# Designing a minibinder against Gll1213

The target is the Gll1213 protein from Gloeobacter.

Target sequence: MSNAVGRSRPVSGNAAEPGAGSLQQAVAVDNYRAIKVLSIQFSLSRKQVKEIFGISERTQYRYERENPMLKPSVGDRLKRFRRILTQAVDLFEDEGEAERWLASSKVDLEGLAPLDLLGTDEGSKRVEQMLYRAEYGIFG

Starting minibinder: SIEEAREEALSFIRAARGGKKLSEDDLIYLAEVAIDEFPLSSEERRRVIRSAVDEILKAMRNQ

This is the structural model for those sequences.
Amino acid sequence: MSNAVGRSRPVSGNAAEPGAGSLQQAVAVDNYRAIKVLSIQFSLSRKQVKEIFGISERTQYRYERENPMLKPSVGDRLKRFRRILTQAVDLFEDEGEAERWLASSKVDLEGLAPLDLLGTDEGSKRVEQMLYRAEYGIFG
Amino acid sequence: SIEEAREEALSFIRAARGGKKLSEDDLIYLAEVAIDEFPLSSEERRRVIRSAVDEILKAMRNQ
Repeated sequence: MSNAVGRSRPVSGNAAEPGAGSLQQAVAVDNYRAIKVLSIQFSLSRKQVKEIFGISERTQYRYERENPMLKPSVGDRLKRFRRILTQAVDLFEDEGEAERWLASSKVDLEGLAPLDLLGTDEGSKRVEQMLYRAEYGIFG
Repeated sequence: SIEEAREEALSFIRAARGGKKLSEDDLIYLAEVAIDEFPLSSEERRRVIRSAVDEILKAMRNQ
């Protein structure tokens, strides 16, 4: 509790702005709770939570009860997810539109949604590139 | 205060829900997260959560 304001600050290397993932700023990022809130916000299935964050479905049930601190590897995946969410919210200037874009299948992704790529570093970089190109009007 | 906690729970749920119909368990979870840092007794927490969740459930029925 030493940092009520600081809880909104430690979430990324890029300080989160009001309105850019604001729900995520209100939730401590050290515990499983942050991932559970995301799963509700994005309607992620247990399979998607496993793929994106590396937490088996069985472990997800246990973590929902225990709310443990995140292992560093899982925490790194959460930070990556939040970075991409912030980028999307910045592009669309609307959390709902960013959520829908991330969840919608794309021709450029062979029918996959951007969310489907976030379980790997390579897939995440591809999504970041898509958002960068859209933001600056660069099309290949 | 209890009223501040209730308003925070409602705001948090509405932001996370975005018009979606959520299960009662998910709504309770979001309310608990929203008020975790409020200095409330266990009884006050139960009442705030129940009140906020009931209001959202009513709103969801009217969609």

All structures and binding effects described here come from computer prediction, not from experiments.

## E8A, A15E, G18K and K21I

We begin with four mutations, E8A, A15E, G18K and K21I, and the variant ranks better than the start. The binder shifts its pose. In the loop after its first helix, K18 now forms salt bridges with target E95 and E99 and lies against G96, where glycine made no steady contact. Binder E15 packs against target L23, which alanine only grazed, although it also brings a negative charge near target E95. Positions 8 and 21 stay off the interface.

The new salt bridges are a plausible explanation, but we cannot credit any one mutation. All four carry forward.

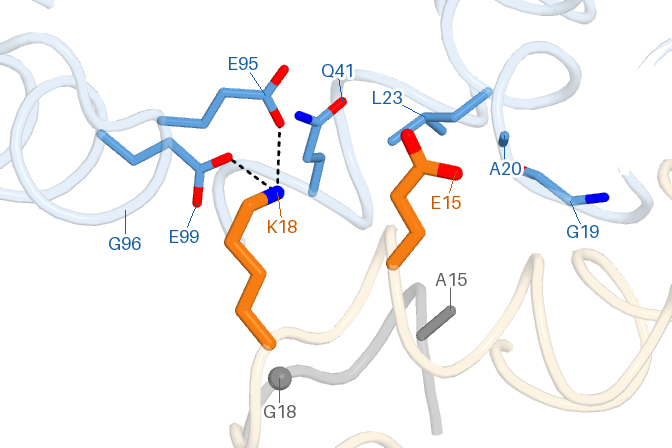
G18K and A15E near target L23, E95 and E99, with old side chains gray, new ones orange and target residues blue. Here and below, any dashes link polar atoms that lie close in one sampled model; a bond that most other predictions lack is treated as absent in the text.

## K20T

With K20T, predicted affinity falls sharply. This loop lysine hydrogen-bonds to the backbone of target Q41 and forms a salt bridge with target E99. Threonine is short and uncharged, so it probably cannot do both jobs, and the model finds no reliable placement for the binder.

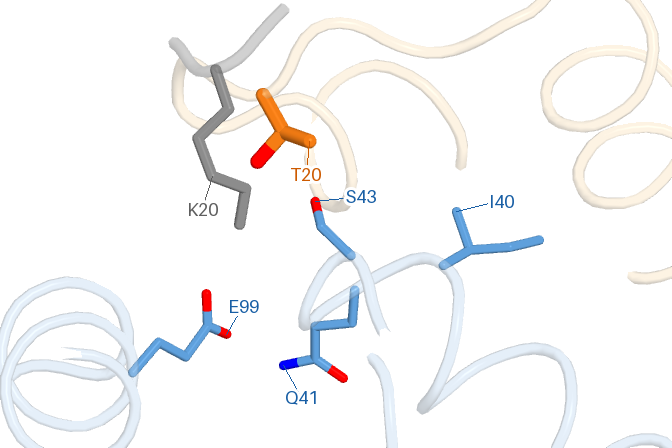
K20T beside target Q41 and E99.

## E37G

E37G comes out ahead in the prediction. In the starting design, this glutamate just past the binder's second helix paired with target R7, but that pairing has already gone. Neither it nor the glycine holds a steady contact, so the contacts do not explain the gain. We keep G37 in the best design so far.

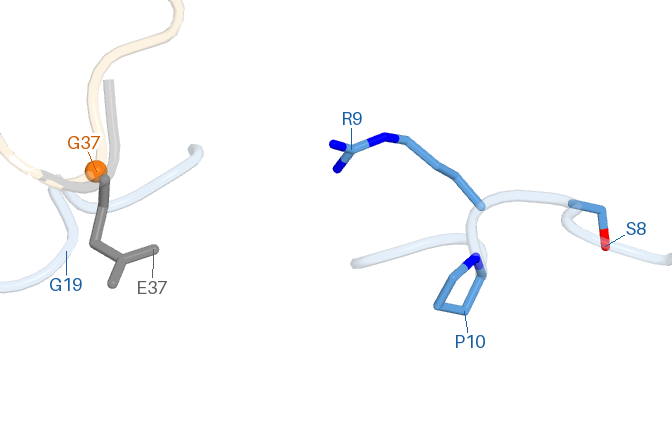
E37G near target S8, R9 and P10.

## F12Y, K20S, L30F and A34V

Together, F12Y, K20S, L30F and A34V rank far worse, with no trustworthy pose. Three of them alter established contacts: binder F12 rests against target G21, S22, L23 and A26, binder L30 against target V37 and I40, and binder K20 reaches target Q41 and E99. Losing the lysine could be enough, as K20T suggests, but the larger side chains at the other three positions may also fit poorly.

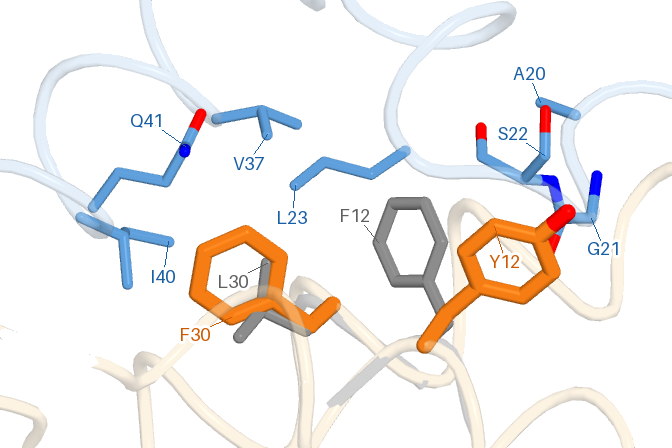
F12Y and L30F, overlaid on the earlier design's pose, near target L23, V37 and I40.

## F12I

What about F12I alone? The binder is less likely to bind, by the model. Isoleucine at this first-helix position still meets target S22 and L23, but loses G21 and A26. It is hydrophobic, yet apparently covers less of this surface than the aromatic ring does.

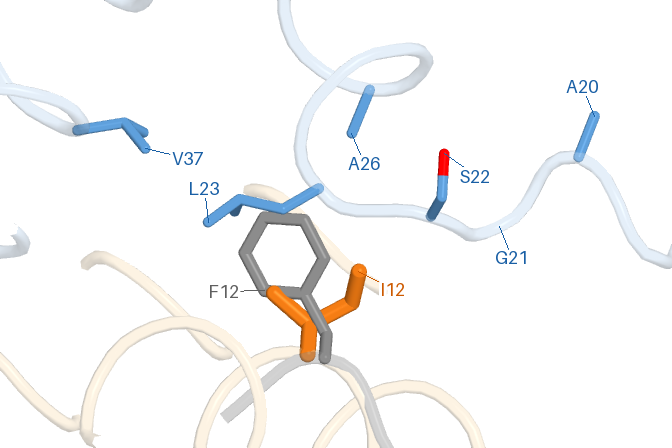
F12I among target G21, S22, L23 and A26.

## A16V

A16V, one turn along that helix, is predicted to stabilize the complex. Valine keeps alanine's contact with target L23 and also reaches target Q41, so its two extra methyl groups probably fill spare room. Nearby, binder E15 gains a contact with target S22, while binder F12 loses one with target G21. V16 joins the best design so far.

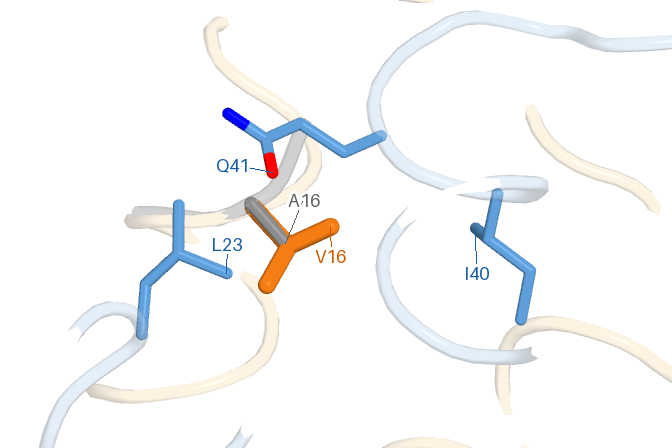
A16V near target L23, I40 and Q41.

## Y29R

Y29R comes out far behind in the prediction. On the binder's second helix, the tyrosine lies against target R33, K36 and I40. A ring suits both isoleucine and the hydrocarbon stems of those basic residues. Arginine would put a positive charge beside two others, which may be why the model cannot settle on a pose.

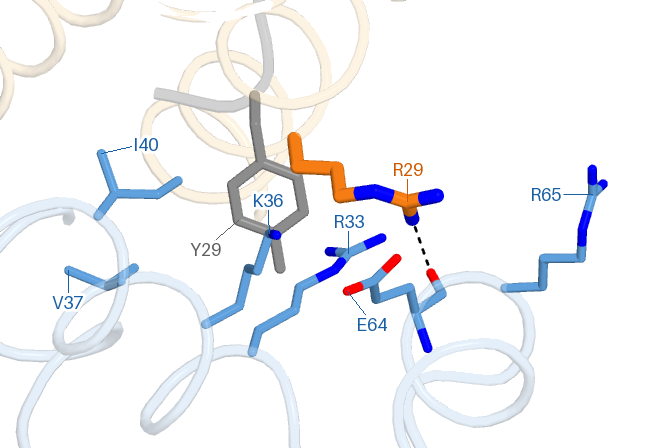
Y29R beside target R33, K36 and I40.

## E15W

For E15W, predicted affinity falls. This removes the like charge near target E95, and the tryptophan even hydrogen-bonds to that residue while still touching L23. But look at what goes: the glutamate's hydrogen bond to the backbone of target L23, and its contact with S22. The pose shifts, and binder F12 and V16 both lose L23. The bulky ring seems to disturb more than it adds.

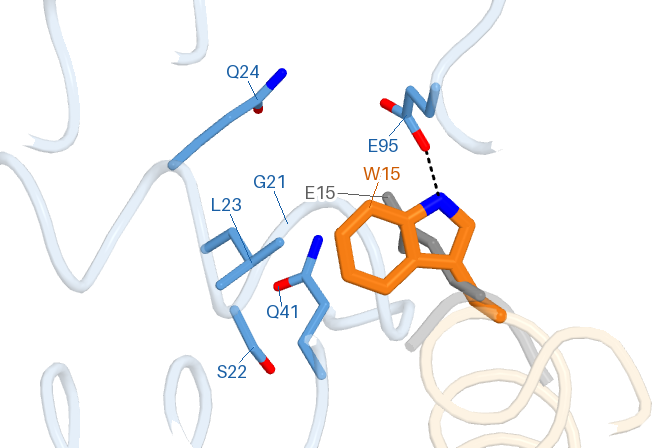
E15W near target S22, L23 and E95.

## E4A

E4A ranks about the same as the best design so far. Early in the first helix, neither side chain has a lasting contact with the target, which fits that result. We keep E4.

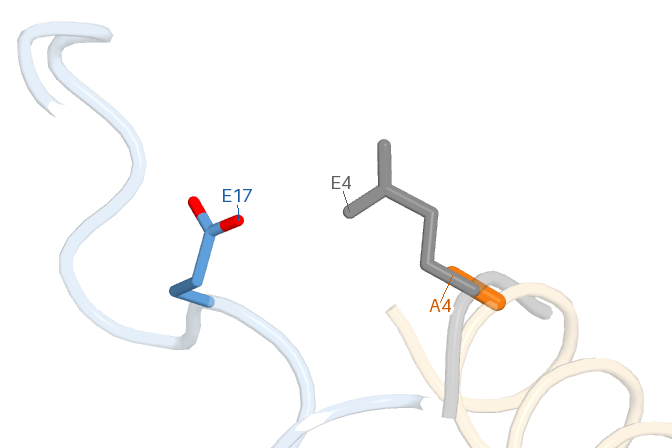
E4A and target E17.

## F12V

F12V is predicted to destabilize the complex. Phenylalanine now spans target S22, L23, A26 and V37, whereas valine reaches only the first two. Binder E15 also loses target S22. As with isoleucine, a smaller, branched side chain seems unable to cover the patch.

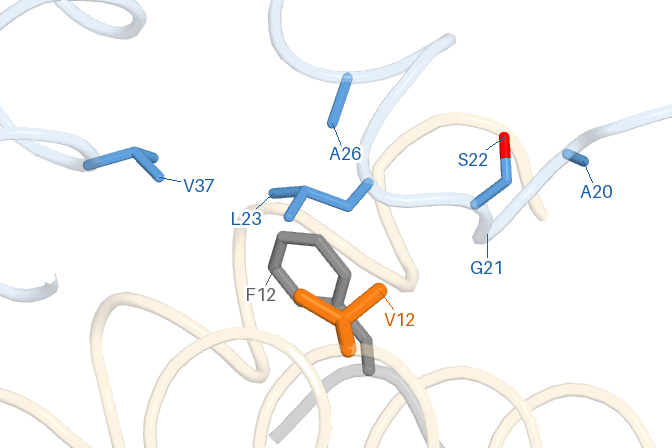
F12V among target S22, L23, A26 and V37.

## V33A, A34S, D36E and F38Q

With V33A, A34S, D36E and F38Q, the binder is much less likely to bind, by the model. Alanine at position 33 keeps target R33 but loses target V37. Binder E36 preserves the salt bridge to target R33, while positions 34 and 38 still only brush the target.

Farther away, binder K18 loses its packing against target E95 and G96, and binder E15 loses target S22. A new salt bridge between binder D26 and target K36 evidently does not compensate. Thinner packing may explain the drop, but no single mutation is isolated.

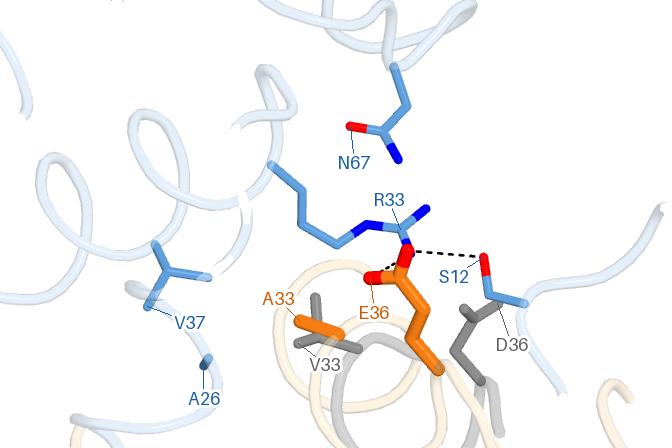
V33A and D36E near target R33 and V37.

## A34L

A34L by itself ranks far worse. The alanine, on the second helix, only grazes target A20, and leucine makes no steady contact at all. The pose shifts, and binder E15 loses target S22. Perhaps there is too little room for leucine, although the contacts alone do not explain so large a loss.

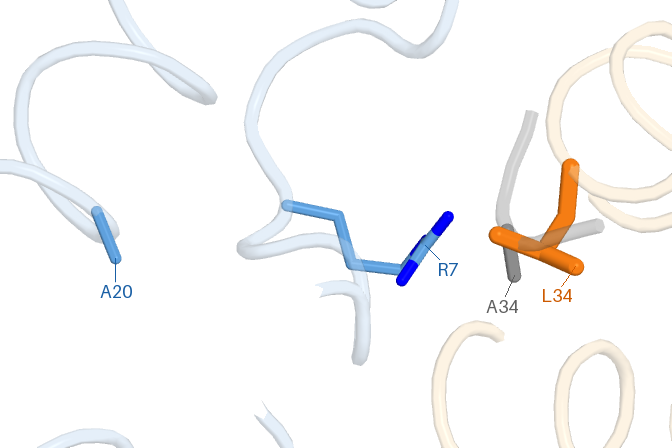
A34L near target R7 and A20.

## A34F, G37V, F38R and P39M

Predicted affinity falls steeply with A34F, G37V, F38R and P39M, and no convincing pose emerges. The original residues at most skim target E17, P18 and A20, so lost contacts explain little. A large residue at position 34 is a suspect, given A34L, but replacing glycine and proline could also reshape the binder's loop.

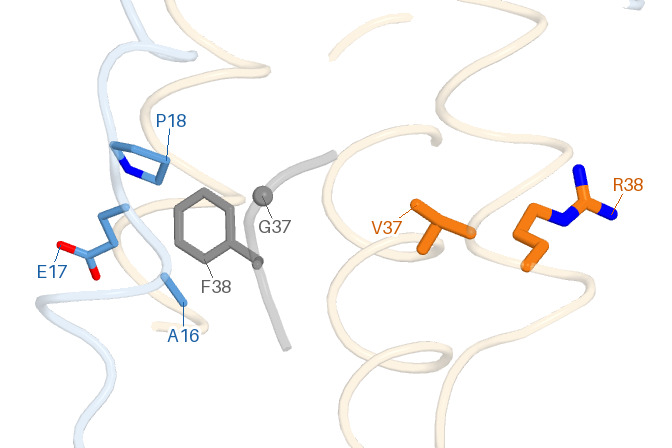
F38R and G37V, overlaid on the earlier design's pose, near target A16, E17 and P18.

## E15A, R17L, K18G and G37D

The combination of E15A, R17L, K18G and G37D comes out far behind in the prediction. Two of these restore starting residues, removing the hydrogen bond from binder E15 to target L23 and the salt bridges from binder K18 to target E95 and E99. None of the four new residues makes a steady contact, the pose shifts, and binder F12 loses target S22. This supports a role for E15 and K18, without separating them from the other changes.

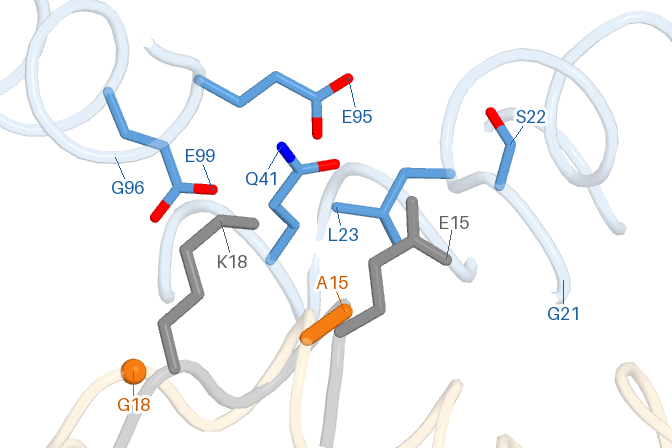
E15A and K18G near target L23, E95 and E99.

## F38R

F38R alone leaves predicted affinity essentially unchanged. The loop phenylalanine only brushes target E17, and arginine forms no steady salt bridge with it. So this mutation by itself does not account for the earlier loss with A34F, G37V and P39M. F38 stays.

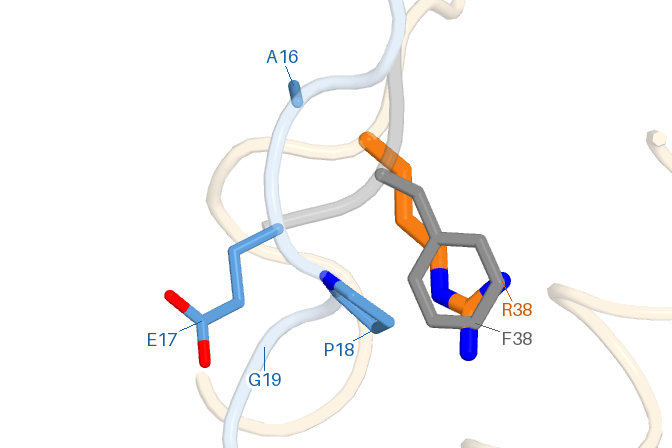
F38R near target E17 and P18.

## E4S

E4S comes out about level in the prediction. Serine, like glutamate and alanine here, stays clear of the target. Binder F38 picks up a contact with target P18, to no evident benefit, and we again keep E4.

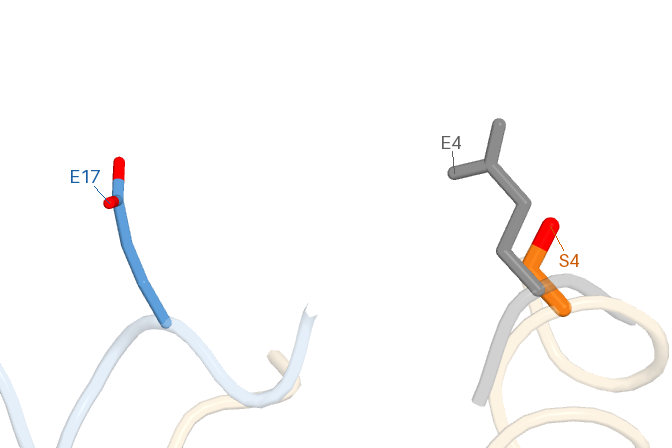
E4S and target E17.

## F12P, K18I, D36I and F38Q

F12P, K18I, D36I and F38Q are together predicted to destabilize the complex greatly, leaving no dependable pose. They remove the ring that covers target L23 and its neighbors, the lysine paired with target E95 and E99, and the aspartate paired with target R33. Proline may also disrupt the first helix. Any of these could contribute.

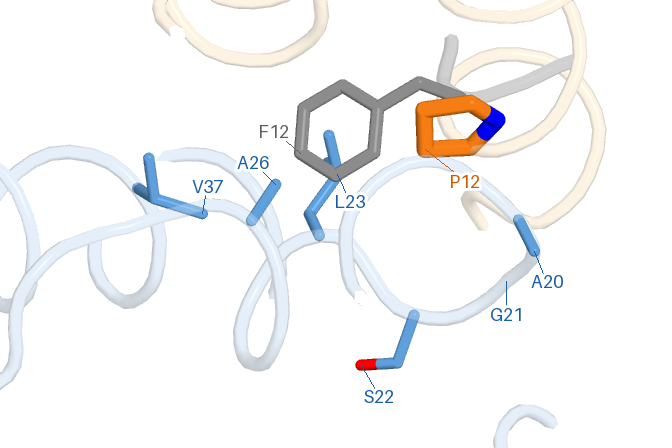
F12P near target S22, L23, A26 and V37.

## The final design

The best design overall carries E8A, A15E, A16V, G18K, K21I and E37G. It ranks far better than the start, and its interface is predicted with confidence.

Final sequence: SIEEAREAALSFIREVRKGKILSEDDLIYLAEVAIDGFPLSSEERRRVIRSAVDEILKAMRNQ

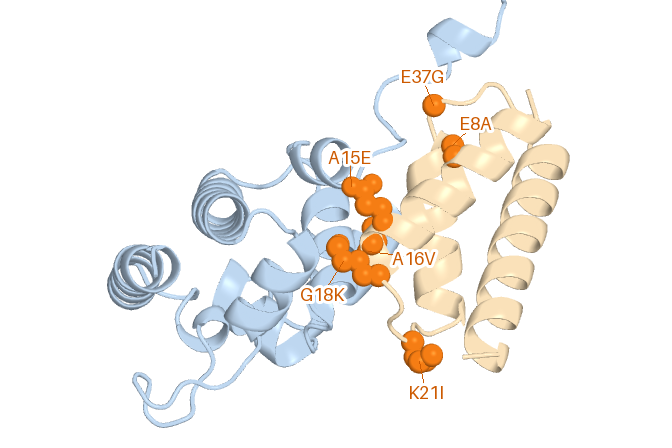
The final complex, with the target pale blue, the binder pale orange and side chains that differ from the start as orange spheres.

## What this target wants

The predictions favor a hydrophobic center with charged partners around it. On the binder's first helix, they favor phenylalanine at 12, covering target L23, A26 and V37, and valine at 16, meeting target L23 and Q41. Glutamate at 15 bonds to the backbone of target L23, despite the nearby acid. In the following loop, lysines at 18 and 20 complement the target's acidic E95 and E99, with the stronger evidence for K20.

Binder L22, D26, Y29, L30 and V33 together cover target R33, K36, V37 and I40, and binder D36 pairs with target R33. Of these, only Y29 is tested alone, and its ring is strongly preferred to arginine.

The model also favors alanine at 34 and glycine at 37, while tolerating the single changes tried at 4 and 38. It argues against shrinking F12, shortening and neutralizing K20, placing a positive charge at 29, or adding bulk at 15 or 34.